A minibinder for a Longimicrobium MarR family regulator

The target was a DNA-binding MarR family transcriptional regulator from Longimicrobium.

Target sequence: MPDRPIPPATRLWVSLARTYRHVSRRQARALAEVGLSVPQFDVLATLVRSPECGPRMGELSDRLLVTEGNVTGLVSRLEDAGLARRGPDPADARAVRVQLTDEGRALALRAVPRVEAELDAVFEGVPEVEMRQLQRLMRRARRSEPR

Starting binder sequence: MEELVERLHRAHERIMAKYDDEDSDDYSLTELAEAARVSLRRAVERAEGYEDAREAVEEVFHFMLGGSSLKEARREAEREAERILREGYERGLR

Predicted complex (target, then binder):
Amino acid sequence: MPDRPIPPATRLWVSLARTYRHVSRRQARALAEVGLSVPQFDVLATLVRSPECGPRMGELSDRLLVTEGNVTGLVSRLEDAGLARRGPDPADARAVRVQLTDEGRALALRAVPRVEAELDAVFEGVPEVEMRQLQRLMRRARRSEPR
Amino acid sequence: MEELVERLHRAHERIMAKYDDEDSDDYSLTELAEAARVSLRRAVERAEGYEDAREAVEEVFHFMLGGSSLKEARREAEREAERILREGYERGLR
Repeated sequence: MPDRPIPPATRLWVSLARTYRHVSRRQARALAEVGLSVPQFDVLATLVRSPECGPRMGELSDRLLVTEGNVTGLVSRLEDAGLARRGPDPADARAVRVQLTDEGRALALRAVPRVEAELDAVFEGVPEVEMRQLQRLMRRARRSEPR
Repeated sequence: MEELVERLHRAHERIMAKYDDEDSDDYSLTELAEAARVSLRRAVERAEGYEDAREAVEEVFHFMLGGSSLKEARREAEREAERILREGYERGLR
């Protein structure tokens, strides 16, 4: 039997994984300049996009872009740094919501341009139409999971 | 101040809706608009003059466009922020 070629999905996945690692290393370096880790920025950026009263811990965990696990520990460290705080849920006094402080909001918004500059550099020379095509393909792959 | 924040908020909502497409991935436009209002209010409240306000509001618009981060949407957001803030500061709405 002839040698079996590497399946297209496997080649694509390897390319994506290498690109992700490349981008992640650049983003981690840029975020370190403002004193943030990637998981910390993920939490803060998600909170900026949340209602002012903040999400519950489970809602926050579900909305994180790249961070899995130990969200409670991340929030605690952000509280210790004065960037977030826990507060009561006005609809359920036993529930806890996670809120930004003014300092945390300012830091998150200041960090965004640094993260985006790294992405711009990585994708320099890729036409915008091709980036949109790649986004559509990746969204389709995420939605291909049936039932 | 409330009028100025409301004008900025409506401009942000309009731009999001104009440039929205299926590539907007997982963001509720309603939730994003409400969250943006919080950040716009803080930006206007803390600003020390027109230039400070313009820069801060542009940062909020840039971050809060979601999947509508196309160059065209960003440029329109910057133009609208400048127009609204200039008019507001000239009329004393701040």

All structures and binding outcomes here were computed, and none was measured in an experiment.

The first mutant combined H9Y and H62K, and predicted binding was reduced. Neither histidine, in binder helices 1 and 3, had made steady contact with the target, and the mutant could not be placed with confidence. The contacts did not explain the loss, and the starting sequence remained the working design.

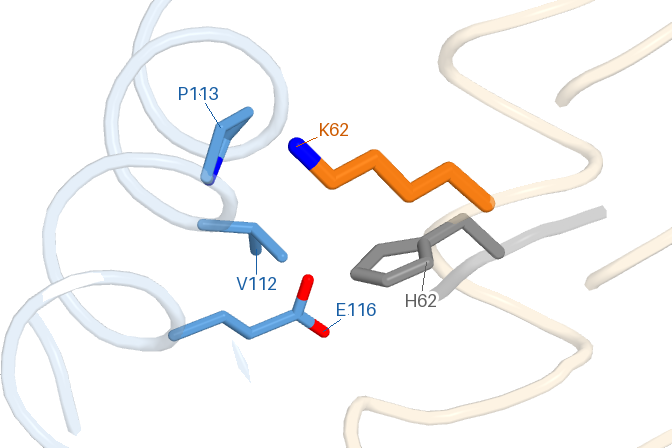
H62K near target V112, P113 and E116, with the old side chain in gray, the new one in orange and target residues in blue. The close-ups each come from a single predicted structure, whose polar contacts are dashed; the description keeps to bonds found in a majority of the models.

E22D with E31I also reduced predicted binding. Binder E22, in the loop after helix 1, had only grazed target R143, but E31 in helix 2 had formed a salt bridge with target R63. Isoleucine cannot pair with a charge, which may have mattered, though there was no reliable model of the complex to check.

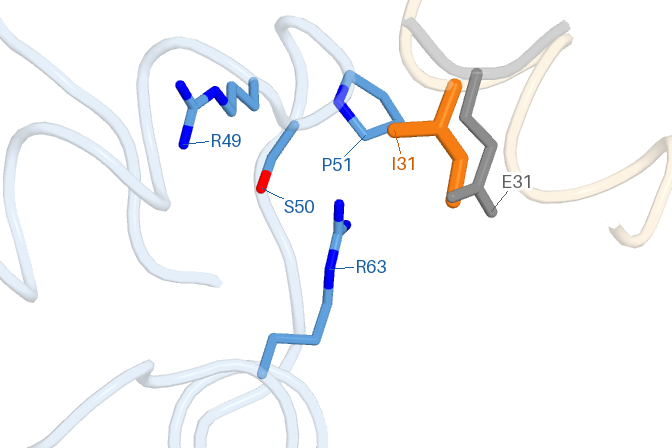
E31I, laid onto the earlier design's pose, with target R49, S50, P51 and R63.

With S39Q and R74K, predicted binding fell. Binder S39 in helix 2 had hydrogen-bonded to target R105, and R74 in helix 4 had paired with target E116. Glutamine is longer than serine and lysine shorter than arginine, so either could have upset the spacing, but the mutant's placement was too uncertain to tell.

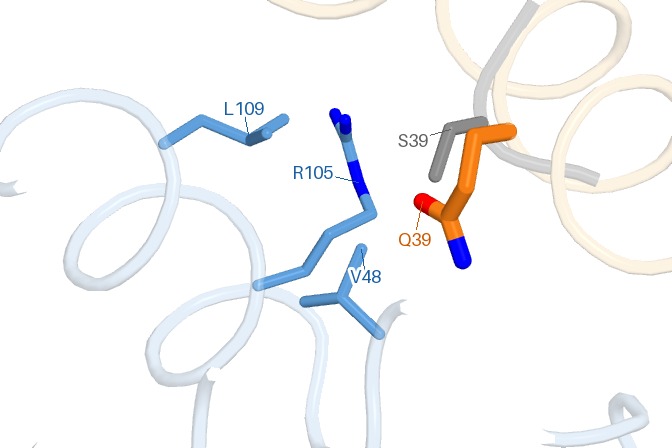
S39Q beside target V48, R105 and L109.

D25E and Y27W, both in the loop after helix 1, left predicted binding essentially unchanged. The longer E25 kept the salt bridge to target R139 and also reached R142, while binder D21 gained one to target R132. W27 still lay against target R49 but lacked the tyrosine's hydrogen bond. Gains and losses may have cancelled, and neither mutation was kept.

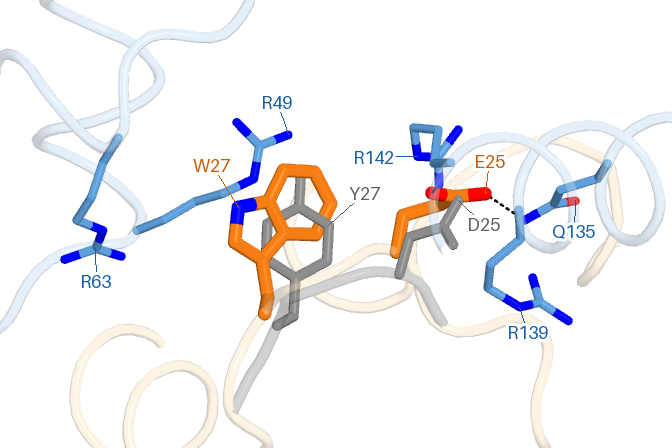
D25E and Y27W with target R49, R63, Q135, R139 and R142.

The mutant carrying V38E and S39V in helix 2 had reduced predicted binding and no dependable pose. Binder V38 had rested against target E52, so a glutamate there would probably face a like charge. Valine at 39, meanwhile, had no hydroxyl to offer target R105.

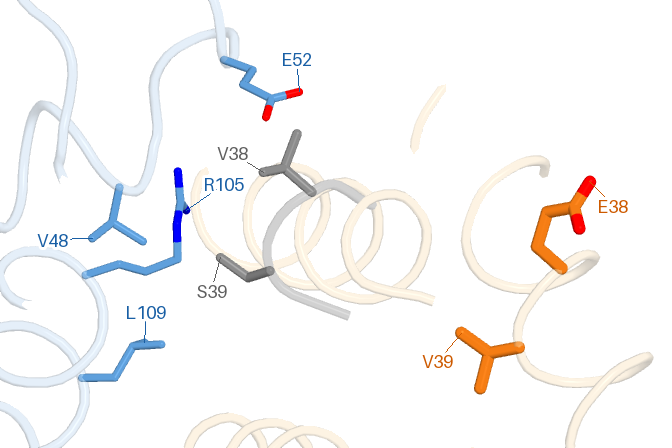
V38E and S39V, laid onto the earlier design's pose, with target V48, E52, R105 and L109.

E59L together with S69L greatly improved predicted binding. In binder helix 3, E59 had only brushed target L109, whereas L59 settled against P113. In the following loop, S69 had lacked a steady partner, and L69 reached target M131. Binder E31 also picked up contact with target P51. Both leucines put nonpolar side chains on nonpolar target surface, a likely source of the gain. This became the working design.

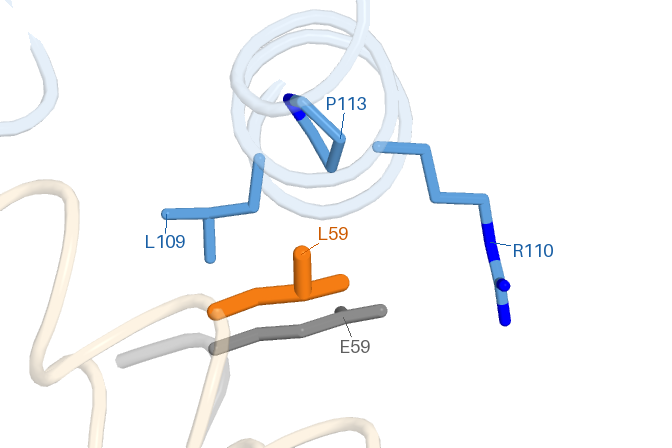
E59L with target L109, R110 and P113.

S39L and R42A sharply reduced predicted binding, and the complex could no longer be modelled reliably. Binder R42 had formed salt bridges with target E52 and D102 and leaned on R105, all beyond the reach of alanine. Leucine also removed the hydroxyl at 39. Every replacement of S39 had fared poorly, but always alongside another mutation.

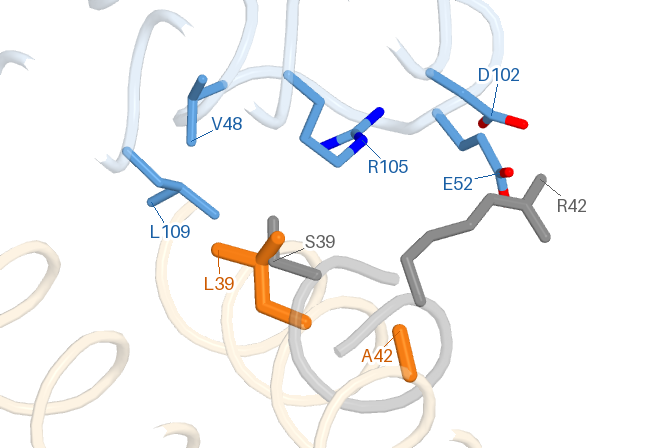
S39L and R42A with target V48, E52, D102, R105 and L109.

Predicted binding also dropped steeply with V38P and L59E, and no trustworthy pose emerged. Proline lacks the amide hydrogen needed within a helix and may have distorted binder helix 2 beside target E52. L59E put a charge back where leucine had covered target P113. Either could have been costly.

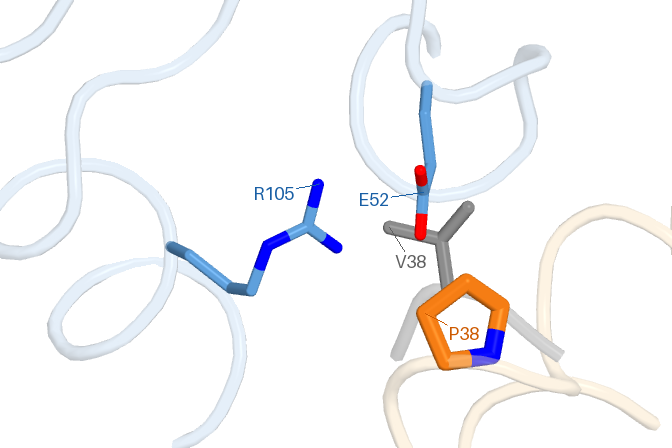
V38P near target E52 and R105.

Next came D23Y and L70F, which improved predicted binding. Binder L70, in the loop before helix 4, had touched target R132, and the broader F70 lay against both E128 and R132. In the other loop, D23 had contacted target R139, whereas Y23 found no steady partner. The contacts pointed to the phenylalanine as the likelier contributor, and both mutations were carried forward.

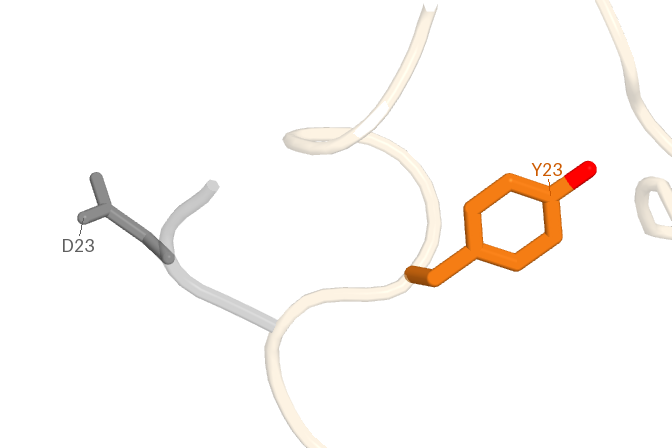
D23Y, with the old binder laid onto the new pose and no target residue near enough to draw.

M64F with F70Y improved predicted binding further and gave a new working design. Binder M64 in helix 3 had hardly reached target V48, and F64 sat against it. Y70 stayed on target R132 but no longer on E128. Elsewhere, binder Y27 gained contact with target R63, and binder R46 formed a salt bridge with target D102. Fuller coverage of the valine was a plausible cause, though the two mutations were not separated.

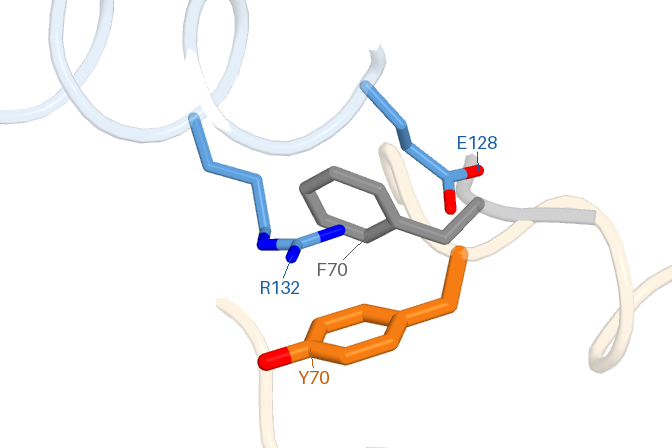
F70Y with target E128 and R132.

For E22L and F63I, predicted binding was greatly reduced. Binder F63 in helix 3 had filled a largely nonpolar site formed by target A45, V48, R49, L109 and V112, and the smaller isoleucine reached only L109 and V112. L22 lost the salt bridges that the glutamate had by then made with target R139 and R143. Binder Y27, R42 and L59 also shed contacts, and new ones from D21 and F64 evidently did not compensate.

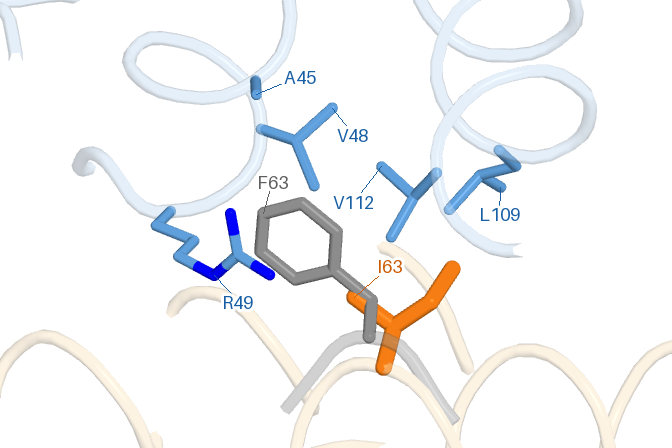
F63I with target A45, V48, R49, L109 and V112.

A17R and Y23D improved predicted binding, and both were kept. Position 17 in binder helix 1 had no steady target contact before or after. The restored D23, however, formed salt bridges with target R139 and R142, lay against Q135 and R139, and made a backbone hydrogen bond with R142. Binder D21 and E22 added hydrogen bonds to target Q135 and R143, respectively. An acidic loop seemed well matched to this arginine-rich helix, suggesting that D23Y had earlier been carried along by L70F.

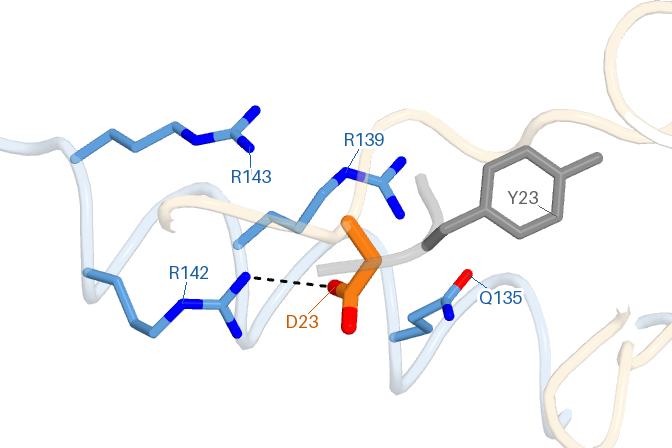
Y23D, with the old binder laid onto the new pose, beside target Q135, R139, R142 and R143.

Combining D25N with F63V caused a large reduction in predicted binding. Like isoleucine, V63 lay against only target L109 and V112, although it made a backbone hydrogen bond with R49. Neutral N25 lost the salt bridges to target R142 and R143, and binder D21 and E22 lost hydrogen bonds. New links from binder D26 to target R142 and binder H62 to target E116 apparently could not offset an underfilled site and a loosened loop.

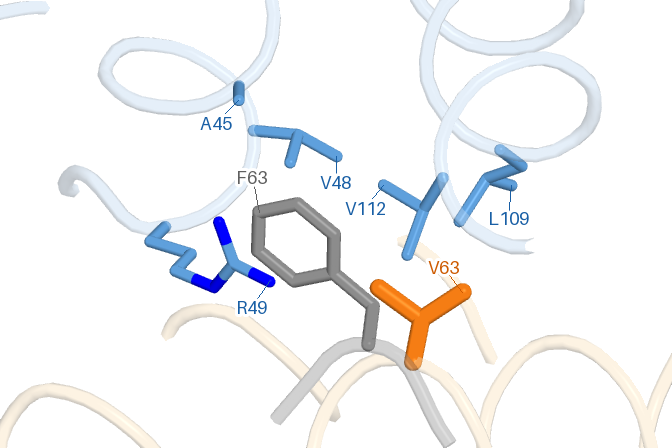
F63V with target A45, V48, R49, L109 and V112.

R42K and L59I made no appreciable difference to predicted binding and were not kept. Binder K42 preserved the salt bridge to target D102 and the contact with R105. I59 still covered target L109 and P113, though not R110, and binder K71 gained contact with target E128. Both positions seemed to tolerate a side chain of similar chemistry.

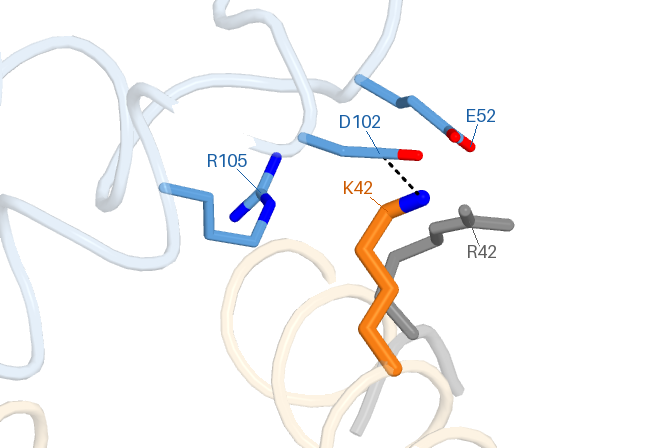
R42K with target E52, D102 and R105.

Predicted binding was likewise unchanged by D26E and R41S, so the working design stood. Binder D26 had made a backbone hydrogen bond with target R63, which E26 only skimmed, and position 41 in helix 2 had no steady partner in either form. Neither the hydrogen bond nor binder R41 appeared essential.

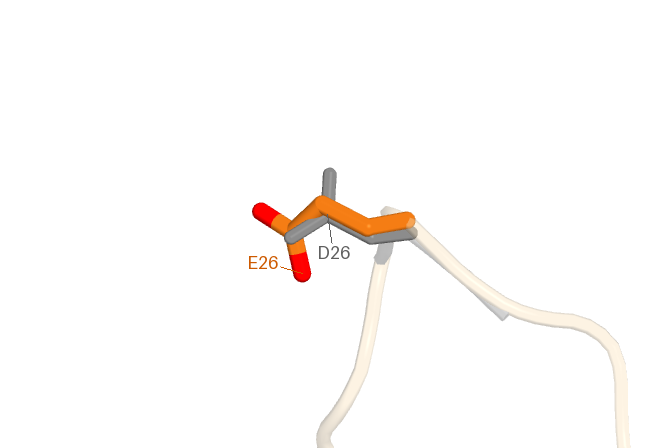
D26E, with no target residue close enough to be shown.

E22K and D25N reduced predicted binding. Neither new residue held a steady contact, so binder position 22 lost its backbone hydrogen bond with target R143, and position 25 its salt bridges to R142 and R143. Binder D21 and D23 lost contacts too. Making the loop less negative probably weakened its attraction to the arginines. The milder loss here hinted that F63V had contributed to the earlier drop with D25N.

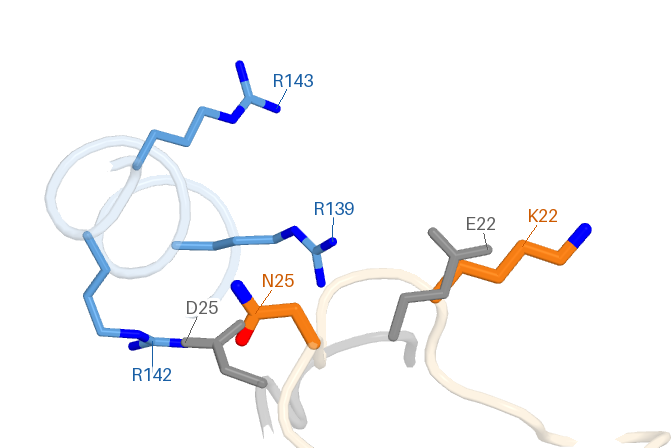
E22K and D25N near target R139, R142 and R143.

With V38N and F63W, predicted binding was severely reduced, and the binder could not be positioned with any certainty. Tryptophan may have been too bulky for the site around target V48 and V112 that binder F63 had filled. Asparagine, which is polar and less suited to helices, also replaced the valine against target E52, so the cause remained open.

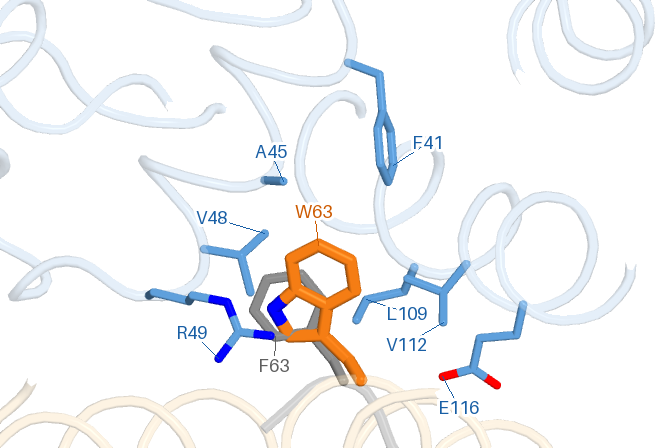
F63W with target F41, A45, V48, R49, L109, V112 and E116.

The best design overall carried A17R, E59L, M64F, S69L and L70Y. Its predicted binding was greatly improved over the start, and its interface was modelled with confidence.

Final binder sequence: MEELVERLHRAHERIMRKYDDEDSDDYSLTELAEAARVSLRRAVERAEGYEDAREAVELVFHFFLGGSLYKEARREAEREAERILREGYERGLR

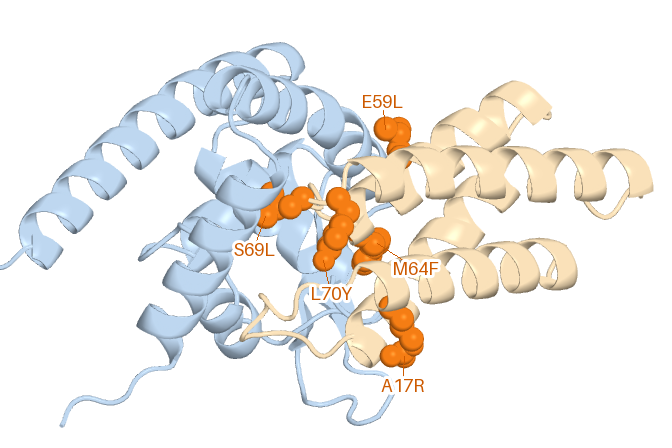
The final complex, with the target in pale blue, the binder in pale orange and side chains that differ from the start as orange spheres.

Taken together, the predictions favored a nonpolar center, with binder F63 in the site formed by target A45, V48, R49, L109 and V112. Around it they favored F64 on target V48, leucine or isoleucine at 59 over target L109 and P113, L69 against target M131, and an aromatic ring at 70 on target R132. Binder Y27, L32 and A35 covered target R49.

At the edges, the favored designs matched charges. The acidic binder loop from 21 to 25, notably D23 and D25, faced target R139, R142 and R143. Binder E31 paired with target R63, a basic residue at 42 and binder R46 with target D102, and binder R74 with target E116. Small polar S39 met target R105, and V38 rested on target E52. The predictions argued against smaller or larger side chains at binder position 63, loss of negative charge in the acidic loop or of positive charge at 42, glutamate at 59, and the replacements tried at 38 and 39. Since mutations always came in pairs, each of these single-position preferences remained an inference.